Substitutions in a nanobody designed against YabP

The target is sporulation protein YabP from Oscillospiraceae: MNENNIQTKPHNVIIDNRRKMELTGVRDVSGFDEQTVSLITEMGGLVIKGTGLHITRLSLDTGDVTVEGNVNAMQYTTAGTPSKGIVSKLFR

The starting binder is this nanobody, numbered sequentially rather than by an antibody scheme: DVQLQASGGGSVQAGGSLRLSCVASQNLLNFYQMGWYRQVPGSQRERVALIVGDVEAYAGSVEGRFTISRDNAKNSIYLQMNNLKPEDSAVYYCRAIGDDAYWGQGTQVTVSS

The predicted pose of the binder on its target:
């Protein structure tokens, strides 16, 4: 039997006490600073807003990302690469 | 205008080592992501090793054998490639991403069995 059950990587987000986010299915980091982390995920663009944000782990094979800091909000964007300009329009 | 100059490619037998260098024309602190990609003819460029912020990430096929590093004083990133295999043969490109994305020119790595 040769059924391949790996299609796309699942995208999950676990938020621990609003201080730590564990994400899977992340394809790329499209920008970040201490207030904003912008990701391209299997389920679209994702903007994380907060304070003191930083990436502490990134795996290219699995698309696992850990973000630490104070998490205030997260918002999925339309399909496409999130950018600083796109994020500004979405939050205005 | 950002320029990236890659060097250090060459021919080596399997099991050997090479070190790639990439010099940027700007301060590396201007970039949030930088690293190395590789491409064999007829394929898309694939990510090999990246620095994102302060975190290093590797493709599984090279993890444990390749090491990415940077020297901010020299505006340079490096790829130390140990225990090279024939499947590592490719053109290697450095890349840096800040306000825009920039590519270096390729440097050929050829690993013979």
């Amino acid at each position: 039997m040769n059924e391949n059950n790996i299609q796309t990587k699942p995208h999950n987000v676990i938020i621990d006490n609003r201080r730590k986010m564990e994400l899977t299915g992340v394809r790329d980091v499209s920008g970040f600073d201490e207030q904003t982390v912008s990701l391209i995920t299997e389920m679209g663009g994702l903007v994380i807003k907060g304070t003191g944000l930083h990436i502490t782990r990134l795996s290219l094979d699995t698309g696992d990302v850990t973000v630490e800091g104070n998490v205030n909000a997260m918002q999925y964007t339309t399909a496409g690469t999130p950018s600083k300009g796109i994020v500004s329009k979405l939050f205005r | 205008d950002v320029q990236l100059q890659a060097s250090g490619g060459g021919s080596v037998q399997a099991g050997g080592s090479l070190r790639l260098s990439c010099v940027a024309s700007q301060n590396l602190l201007n970039f949030y992501q930088m690293g190395w990609y590789r491409q064999v003819p007829g394929s898309q460029r694939e990510r090999v090793a990246l620095i994102v912020g302060d975190v290093e990430a590797y493709a599984g096929s090279v993890e444990g054998r390749f090491t990415i590093s940077r020297d901010n004083a020299k505006n340079s990133i490096y790829l130390q490639m140990n225990n090279l295999k024939p499947e590592d043969s490719a053109v290697y490109y450095c890349r840096a991403i800040g306000d825009d994305a920039y590519w270096g020119q390729g440097t050929q790595v050829t690993v013979s069995s």

All structures and binding effects described here are computed, and none has been measured.

The first mutant makes two substitutions in the binder's CDR2, Ala57Leu and Ala59Asn. Ala57 rests against target Leu58 and Leu60, while Ala59 only grazes target Leu60 and Asp61. What is the expected change in affinity?

A large decrease, so the starting design remains the incumbent, the best so far. The mutant cannot be placed reliably on the target, which leaves its contacts unknown. Leucine may need more room than the target's leucines allow.

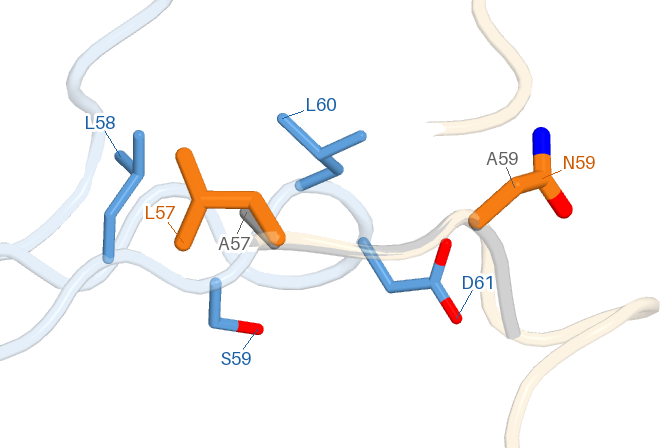
Ala57Leu and Ala59Asn on the earlier pose near target Leu58, Leu60 and Asp61, with old side chains gray, new ones orange and target residues blue. These views use one predicted model apiece and draw its polar contacts as dashes; the text follows the consensus of the predictions, so the two can differ.

Binder Val52 lies against target Val29, Phe32 and Leu58, and its CDR2 neighbor Glu56 brushes that same leucine. Is it true that Val52Trp with Glu56Phe would impair recognition?

True: predicted recognition is far poorer, with no dependable binding geometry. The patch is hydrophobic, but tryptophan may be too bulky for a space that valine fills.

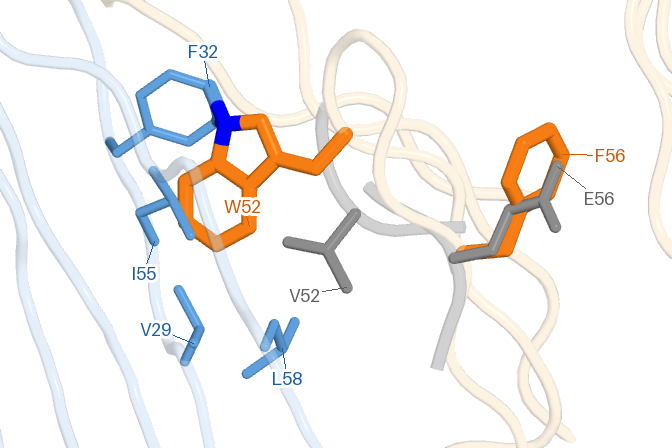
Val52Trp and Glu56Phe beside target Val29, Phe32, Ile55 and Leu58.

Binder Val55, in CDR2, lies along the target strand at Ile55, Thr56 and Arg57, and Ala57 meets target Leu58 and Leu60. Does the binder attach better after Val55Ile and Ala57Ser?

No, it is predicted to attach less well, and its placement is uncertain. Both changes are small, but serine may put a hydroxyl against leucine side chains that cannot hydrogen-bond to it.

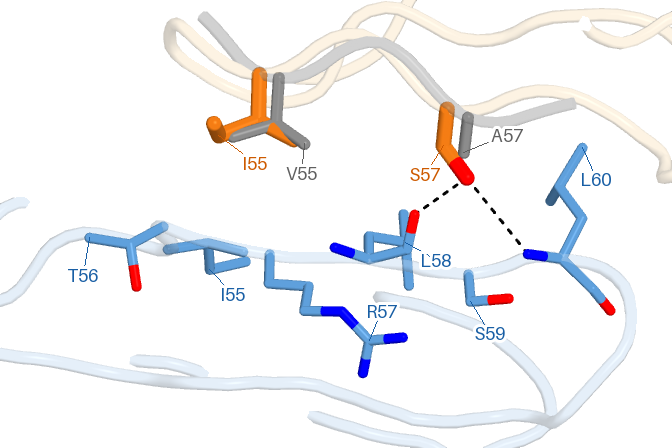
Val55Ile and Ala57Ser along target Ile55 to Leu60.

The next mutant pairs Val52Thr, at the contact with target Val29, Phe32 and Leu58, with Tyr58Phe, at a CDR2 position that skims target Leu60. Is binding lower or higher?

Much lower in the prediction, with no trustworthy pose. Threonine has nearly the shape of valine, so its polarity is a plausible cause, though the two substitutions are not separated.

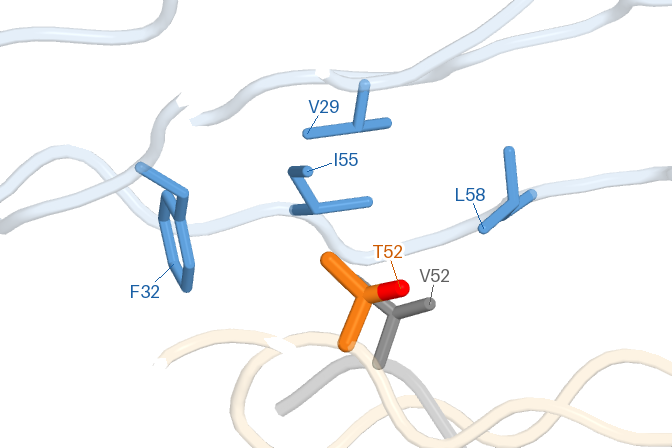
Val52Thr facing target Val29, Phe32, Ile55 and Leu58.

Val55Ile, Ala57Glu and Tyr58Asn alter the binder residues that run along target Ile55, Thr56, Arg57, Leu58 and Leu60. If the budget covers only mutants that improve binding, does this one qualify?

It does not. Computed binding falls sharply, and no clear pose emerges. Burying glutamate's charge against the target's leucines would probably be costly.

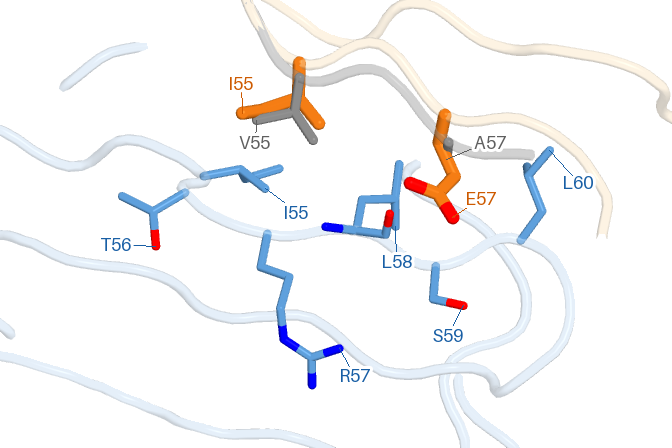
Val55Ile and Ala57Glu along target Ile55 to Leu60.

Binder Tyr32, in CDR1, covers target Ser30 and Gly31 and hydrogen-bonds to the Ser30 backbone. Glu56 grazes target Leu58, and Ala57 touches target Leu58 and Leu60. What do Tyr32Ser, Glu56Gln and Ala57Tyr do to the strength of the complex?

They greatly weaken the modelled complex and leave its geometry unresolved. The mutant may lose a useful ring at position 32 while gaining one that does not fit at 57.

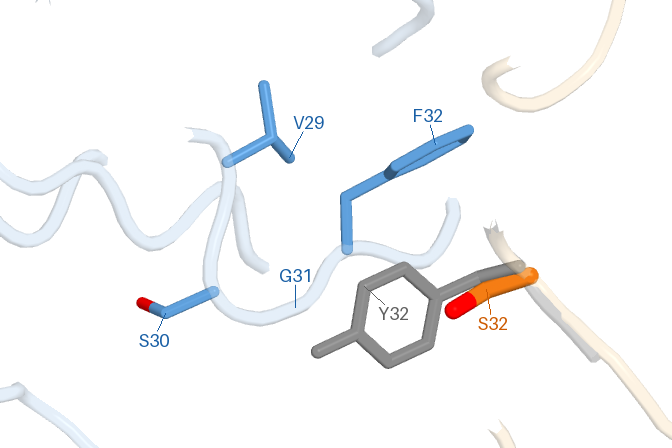
Tyr32Ser on the earlier pose beside target Val29 to Phe32.

Binder Val52 contacts target Val29, Phe32 and Leu58, and Gly53 just reaches that phenylalanine. What affinity change is expected from Val52Phe with Gly53Val?

A large decrease, again without a reliable structure. As with tryptophan, extra bulk may crowd the patch, and losing glycine may also restrict how CDR2 turns.

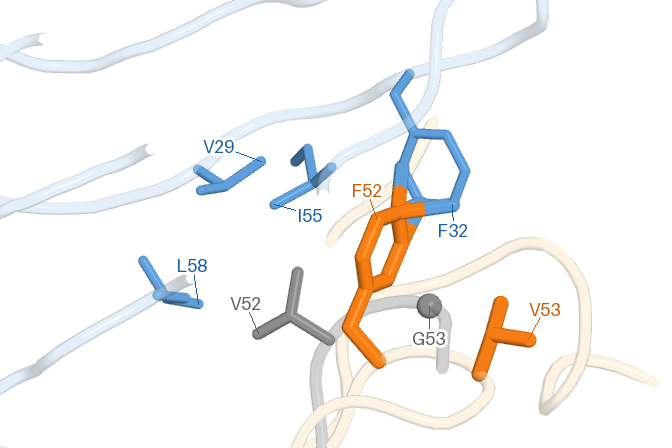
Val52Phe and Gly53Val near target Val29, Phe32, Ile55 and Leu58.

Val52His changes the same hydrophobic contact, while Tyr58Glu and Ala59Ser change residues on the fringe of target Leu60 and Asp61. Would the three together impair recognition?

Yes, predicted recognition suffers badly, and the contacts cannot be assigned. Histidine is both larger and more polar than valine, so it may combine the drawbacks suspected earlier.

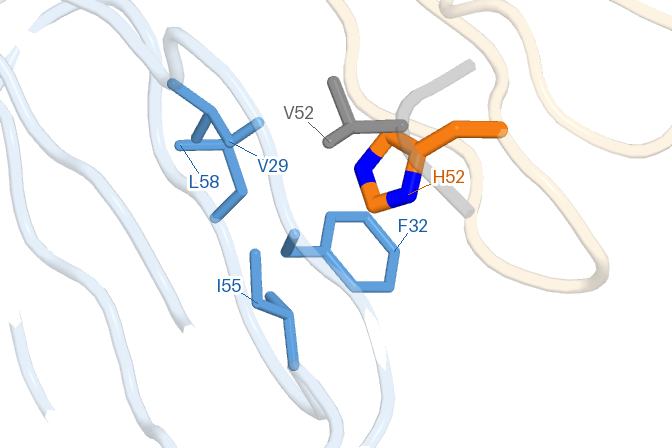
Val52His on the earlier pose with target Val29, Phe32, Ile55 and Leu58.

Binder Val55 touches target Ile55, Thr56 and Arg57, whereas Ile97 in CDR3 has no consistent target contact. Does the binder attach better after Val55Leu and Ile97Val?

Yes, it is predicted to attach better, and this mutant becomes the incumbent. Leu55 keeps the strand contacts and reaches target Leu58, which binder Val52 releases. Val97 still makes no lasting contact. The pose shifts: binder Tyr32 meets target Phe32, framework Arg47 hydrogen-bonds to the target Leu60 backbone, and CDR3 Arg95 forms a salt bridge with target Asp28. The gain may come from this reseating, which either substitution could cause.

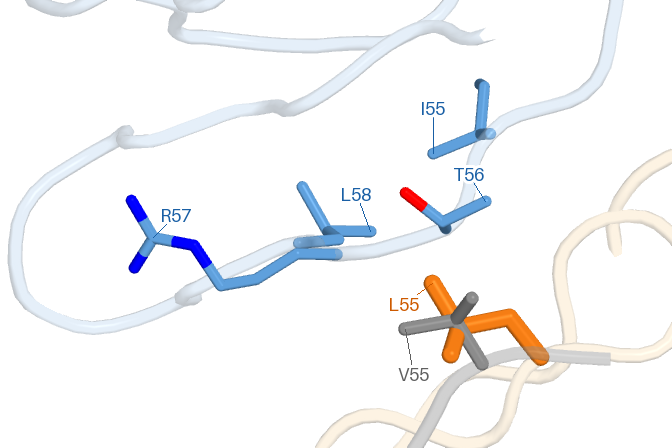
Val55Leu along target Ile55, Thr56, Arg57 and Leu58.

In the new incumbent, CDR2 Leu50 leans on target Leu60, and Arg95 pairs with target Asp28. Is binding lower or higher after Leu50Phe and Arg95Trp?

Predicted binding is far lower, with no settled pose. Tryptophan cannot supply the salt bridge's positive charge, and phenylalanine may crowd target Leu60.

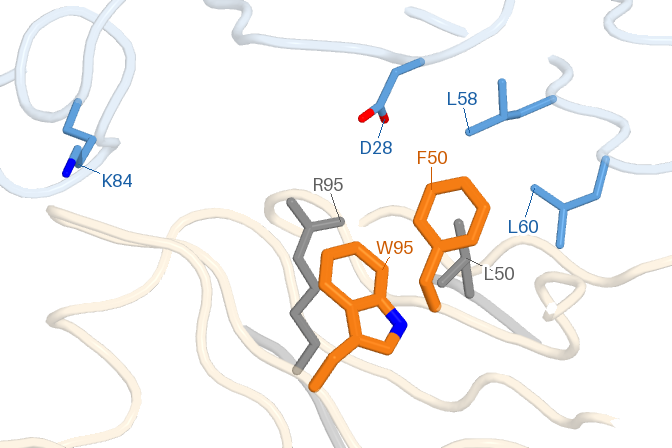
Leu50Phe and Arg95Trp with target Asp28, Leu58, Leu60 and Lys84.

Binder Tyr32 now covers target Ser30 to Phe32 and hydrogen-bonds to the Ser30 and Gly31 backbone. Leu55 spans target Ile55 to Leu58, and CDR3 Asp100 brushes target Lys84 and Gly85. Does a mutant with Tyr32Phe, Leu55Val and Asp100Gly merit a budget reserved for improvements?

It does. Computed binding rises, and all three substitutions are carried forward. Binder Phe32 gives up the hydrogen bonds but lies across target Val29 to Phe32. The restored Val55 touches target Thr56, Val52 regains target Leu58, and Gly100 has no steady partner. This suggests that the ring at position 32 matters more than its hydroxyl, although no single substitution can take the credit.

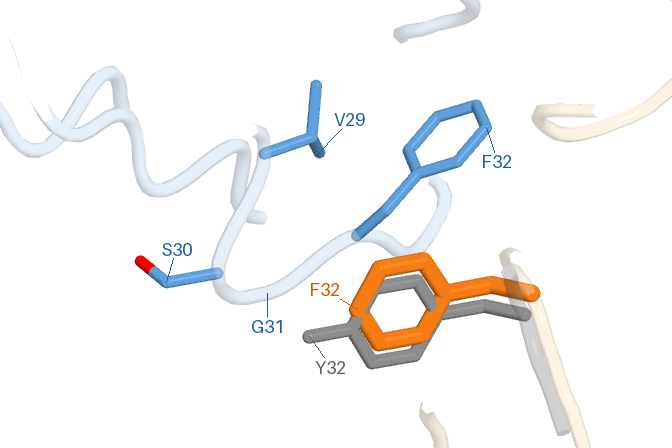
Tyr32Phe beside target Val29, Ser30, Gly31 and Phe32.

Binder Met34, in CDR1, has no regular target contact, and Tyr58 only skims target Leu60. What do Met34Leu and Tyr58Phe do to the strength of the complex?

They are predicted to strengthen it, and both enter the incumbent. The contacts are essentially unchanged and do not explain the gain. Since Tyr58Phe is tolerated here, Val52Thr looks the likelier cause of their earlier joint loss.

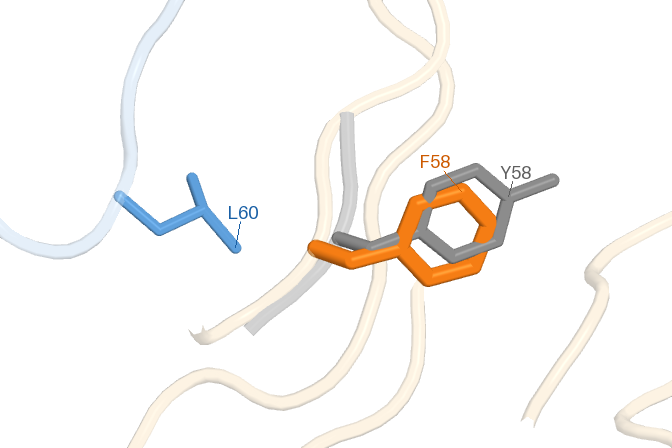
Tyr58Phe near target Leu60.

Binder Val52 now meets target Val29 and Leu58, and Ala57 meets target Leu58 and Leu60. How is affinity expected to change with Val52Pro and Ala57Ser?

It is expected to drop steeply, and the binder has no convincing placement. Proline may distort the CDR2 backbone, while serine again brings polarity to a hydrophobic contact.

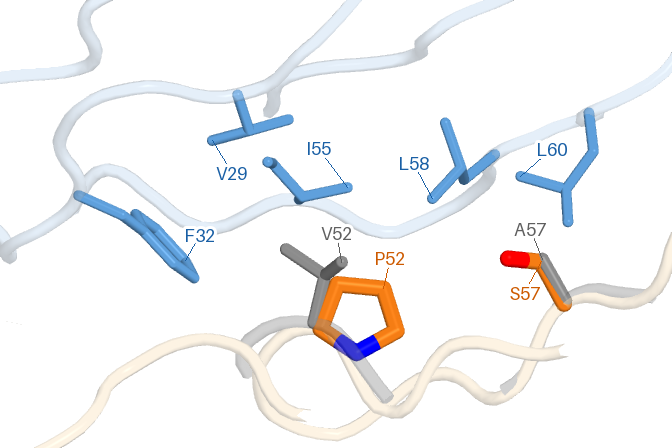
Val52Pro and Ala57Ser on the earlier pose near target Val29, Phe32, Leu58 and Leu60.

Binder Phe32 spans target Val29 to Phe32, and Phe58 lightly touches target Leu60. Is it true that Phe32Leu with Phe58Glu would impair recognition?

True, and the predicted loss is large. Leu32 keeps target Ser30 to Phe32 but misses Val29, while Glu58 stays at the margin. The binder also loses the Arg47 hydrogen bond to target Leu60 and the Arg95 salt bridge. A flat ring at position 32 may help seat the binder so that these polar links can form.

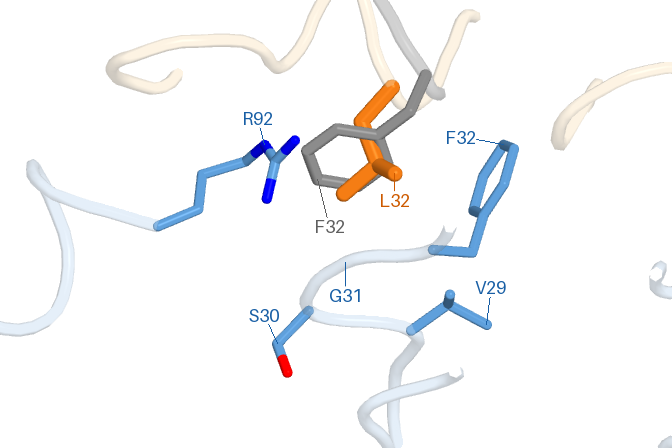
Phe32Leu near target Val29 to Phe32 and Arg92, with the old binder laid onto the new pose.

Another mutant combines Phe32Leu, at that same stretch of target, with Gly53Gln, where glycine grazes target Phe32. Does it attach better than the incumbent?

No, it is modelled as attaching far less well. Gln53 contacts target Phe32 and His54 and hydrogen-bonds to the target Ile55 backbone. However, the pose shifts, Leu32 retains only target Phe32, and the same arginine links disappear. The new contacts apparently cannot repay those losses.

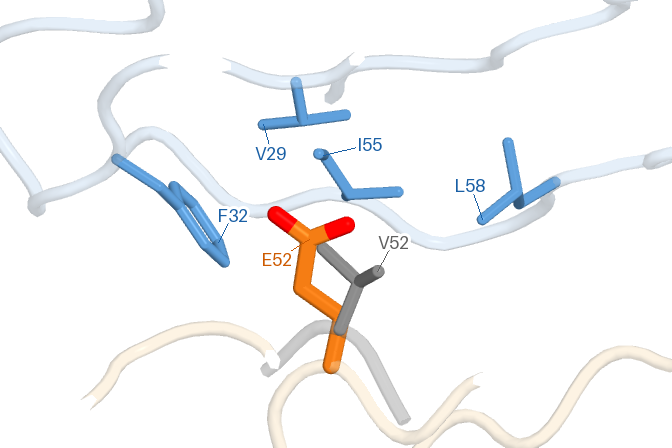
Val52Glu on the earlier pose near target Val29, Phe32, Ile55 and Leu58.

A separate mutant, tried just before the Gly53Gln one and against the same incumbent, carries Val52Glu, Ala59Arg and Arg95Lys. Val52 touches target Val29 and Leu58, Ala59 brushes target Leu60 and Asp61, and Arg95 pairs with target Asp28. Is binding lower or higher?

Far lower by prediction, with no reliable pose. Glutamate probably suits the hydrophobic patch poorly. Lysine keeps the positive charge, but whether it could replace arginine cannot be judged here.

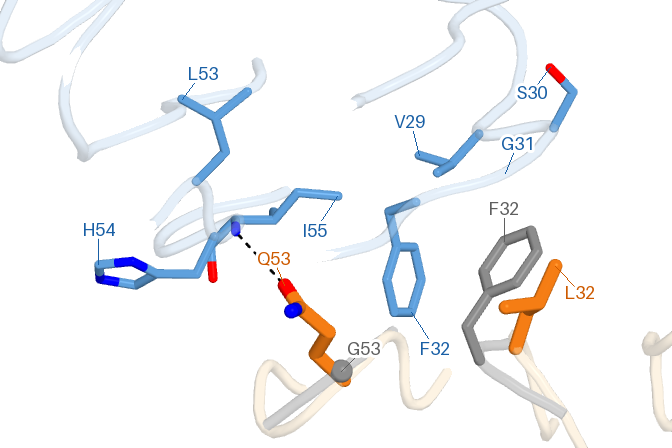
Phe32Leu and Gly53Gln beside target Val29 to Phe32, His54 and Ile55.

In the incumbent's model, binder Val55 rests along target Ile55, Thr56 and Arg57, and Phe58 skims target Leu60. Would Val55Thr with Phe58Tyr qualify if only improvements are funded?

It would not, because predicted binding goes down. Thr55 hydrogen-bonds to the target Ile55 backbone but rests only against Thr56, and Tyr58 remains peripheral. The bond may be worth less than the lost nonpolar contact, though undoing Tyr58Phe could also contribute.

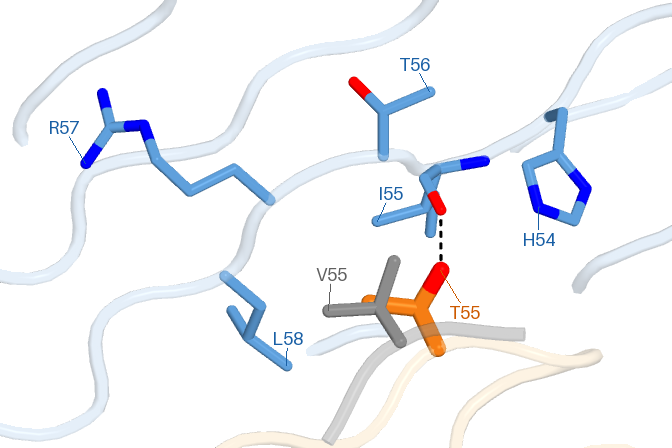
Val55Thr along target His54 to Leu58.

Binder Phe32 covers target Val29 to Phe32, and Arg95 forms the salt bridge with target Asp28. What do Phe32Thr and Arg95Tyr do to the strength of the complex?

They are predicted to weaken it greatly. The pose shifts, Thr32 reaches only target Phe32, Tyr95 finds no steady partner, and Arg47 loses its bond to target Leu60. Removing both the ring and the charge probably leaves the binder poorly anchored.

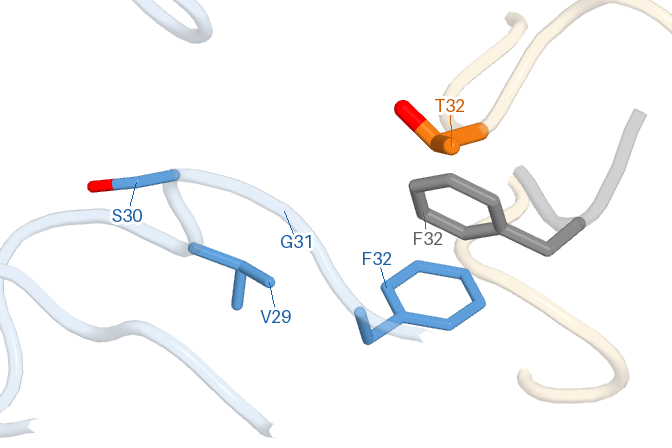
Phe32Thr beside target Val29, Ser30, Gly31 and Phe32.

The best design overall carries Tyr32Phe, Met34Leu, Tyr58Phe, Ile97Val and Asp100Gly. It is predicted to bind far better than the start, with a confidently modelled interface. Its sequence is: DVQLQASGGGSVQAGGSLRLSCVASQNLLNFFQLGWYRQVPGSQRERVALIVGDVEAFAGSVEGRFTISRDNAKNSIYLQMNNLKPEDSAVYYCRAVGDGAYWGQGTQVTVSS

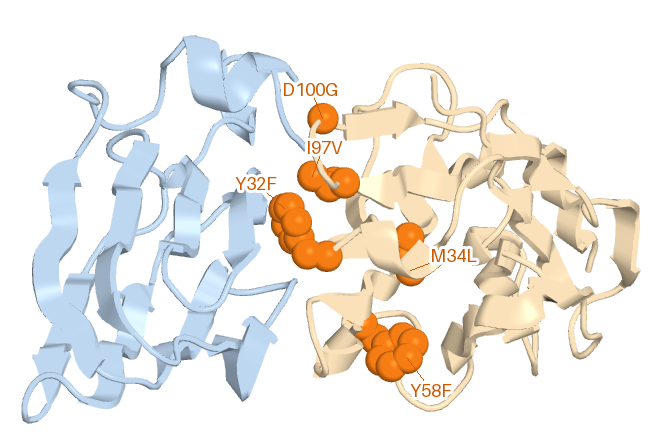
The final complex, with the target pale blue, the binder pale orange and side chains that differ from the start as orange spheres.

Against YabP, the predictions favor an aromatic ring at binder position 32, with phenylalanine lying across target Val29 to Phe32. They also favor compact nonpolar residues in CDR2: Val52 against target Val29 and Leu58, valine or leucine at 55 along target Ile55 to Arg57, Ala57 against target Leu58 and Leu60, and Leu50 beside target Leu60.

Polar links complete the modelled interface. Binder Arg95 pairs with target Asp28, Gln33 hydrogen-bonds to target Asp28 and the Val29 backbone, and Arg47 bonds to the target backbone at Arg27 and Leu60. The backbone of binder Gly60 bonds to target Asp61.

Every mutant changes several residues, so lessons about single positions remain inferences. With that caution, the predictions argue against bulky, polar or charged residues at binder positions 52 and 57, proline at 52, losing the ring at 32, and giving up the arginine at 95.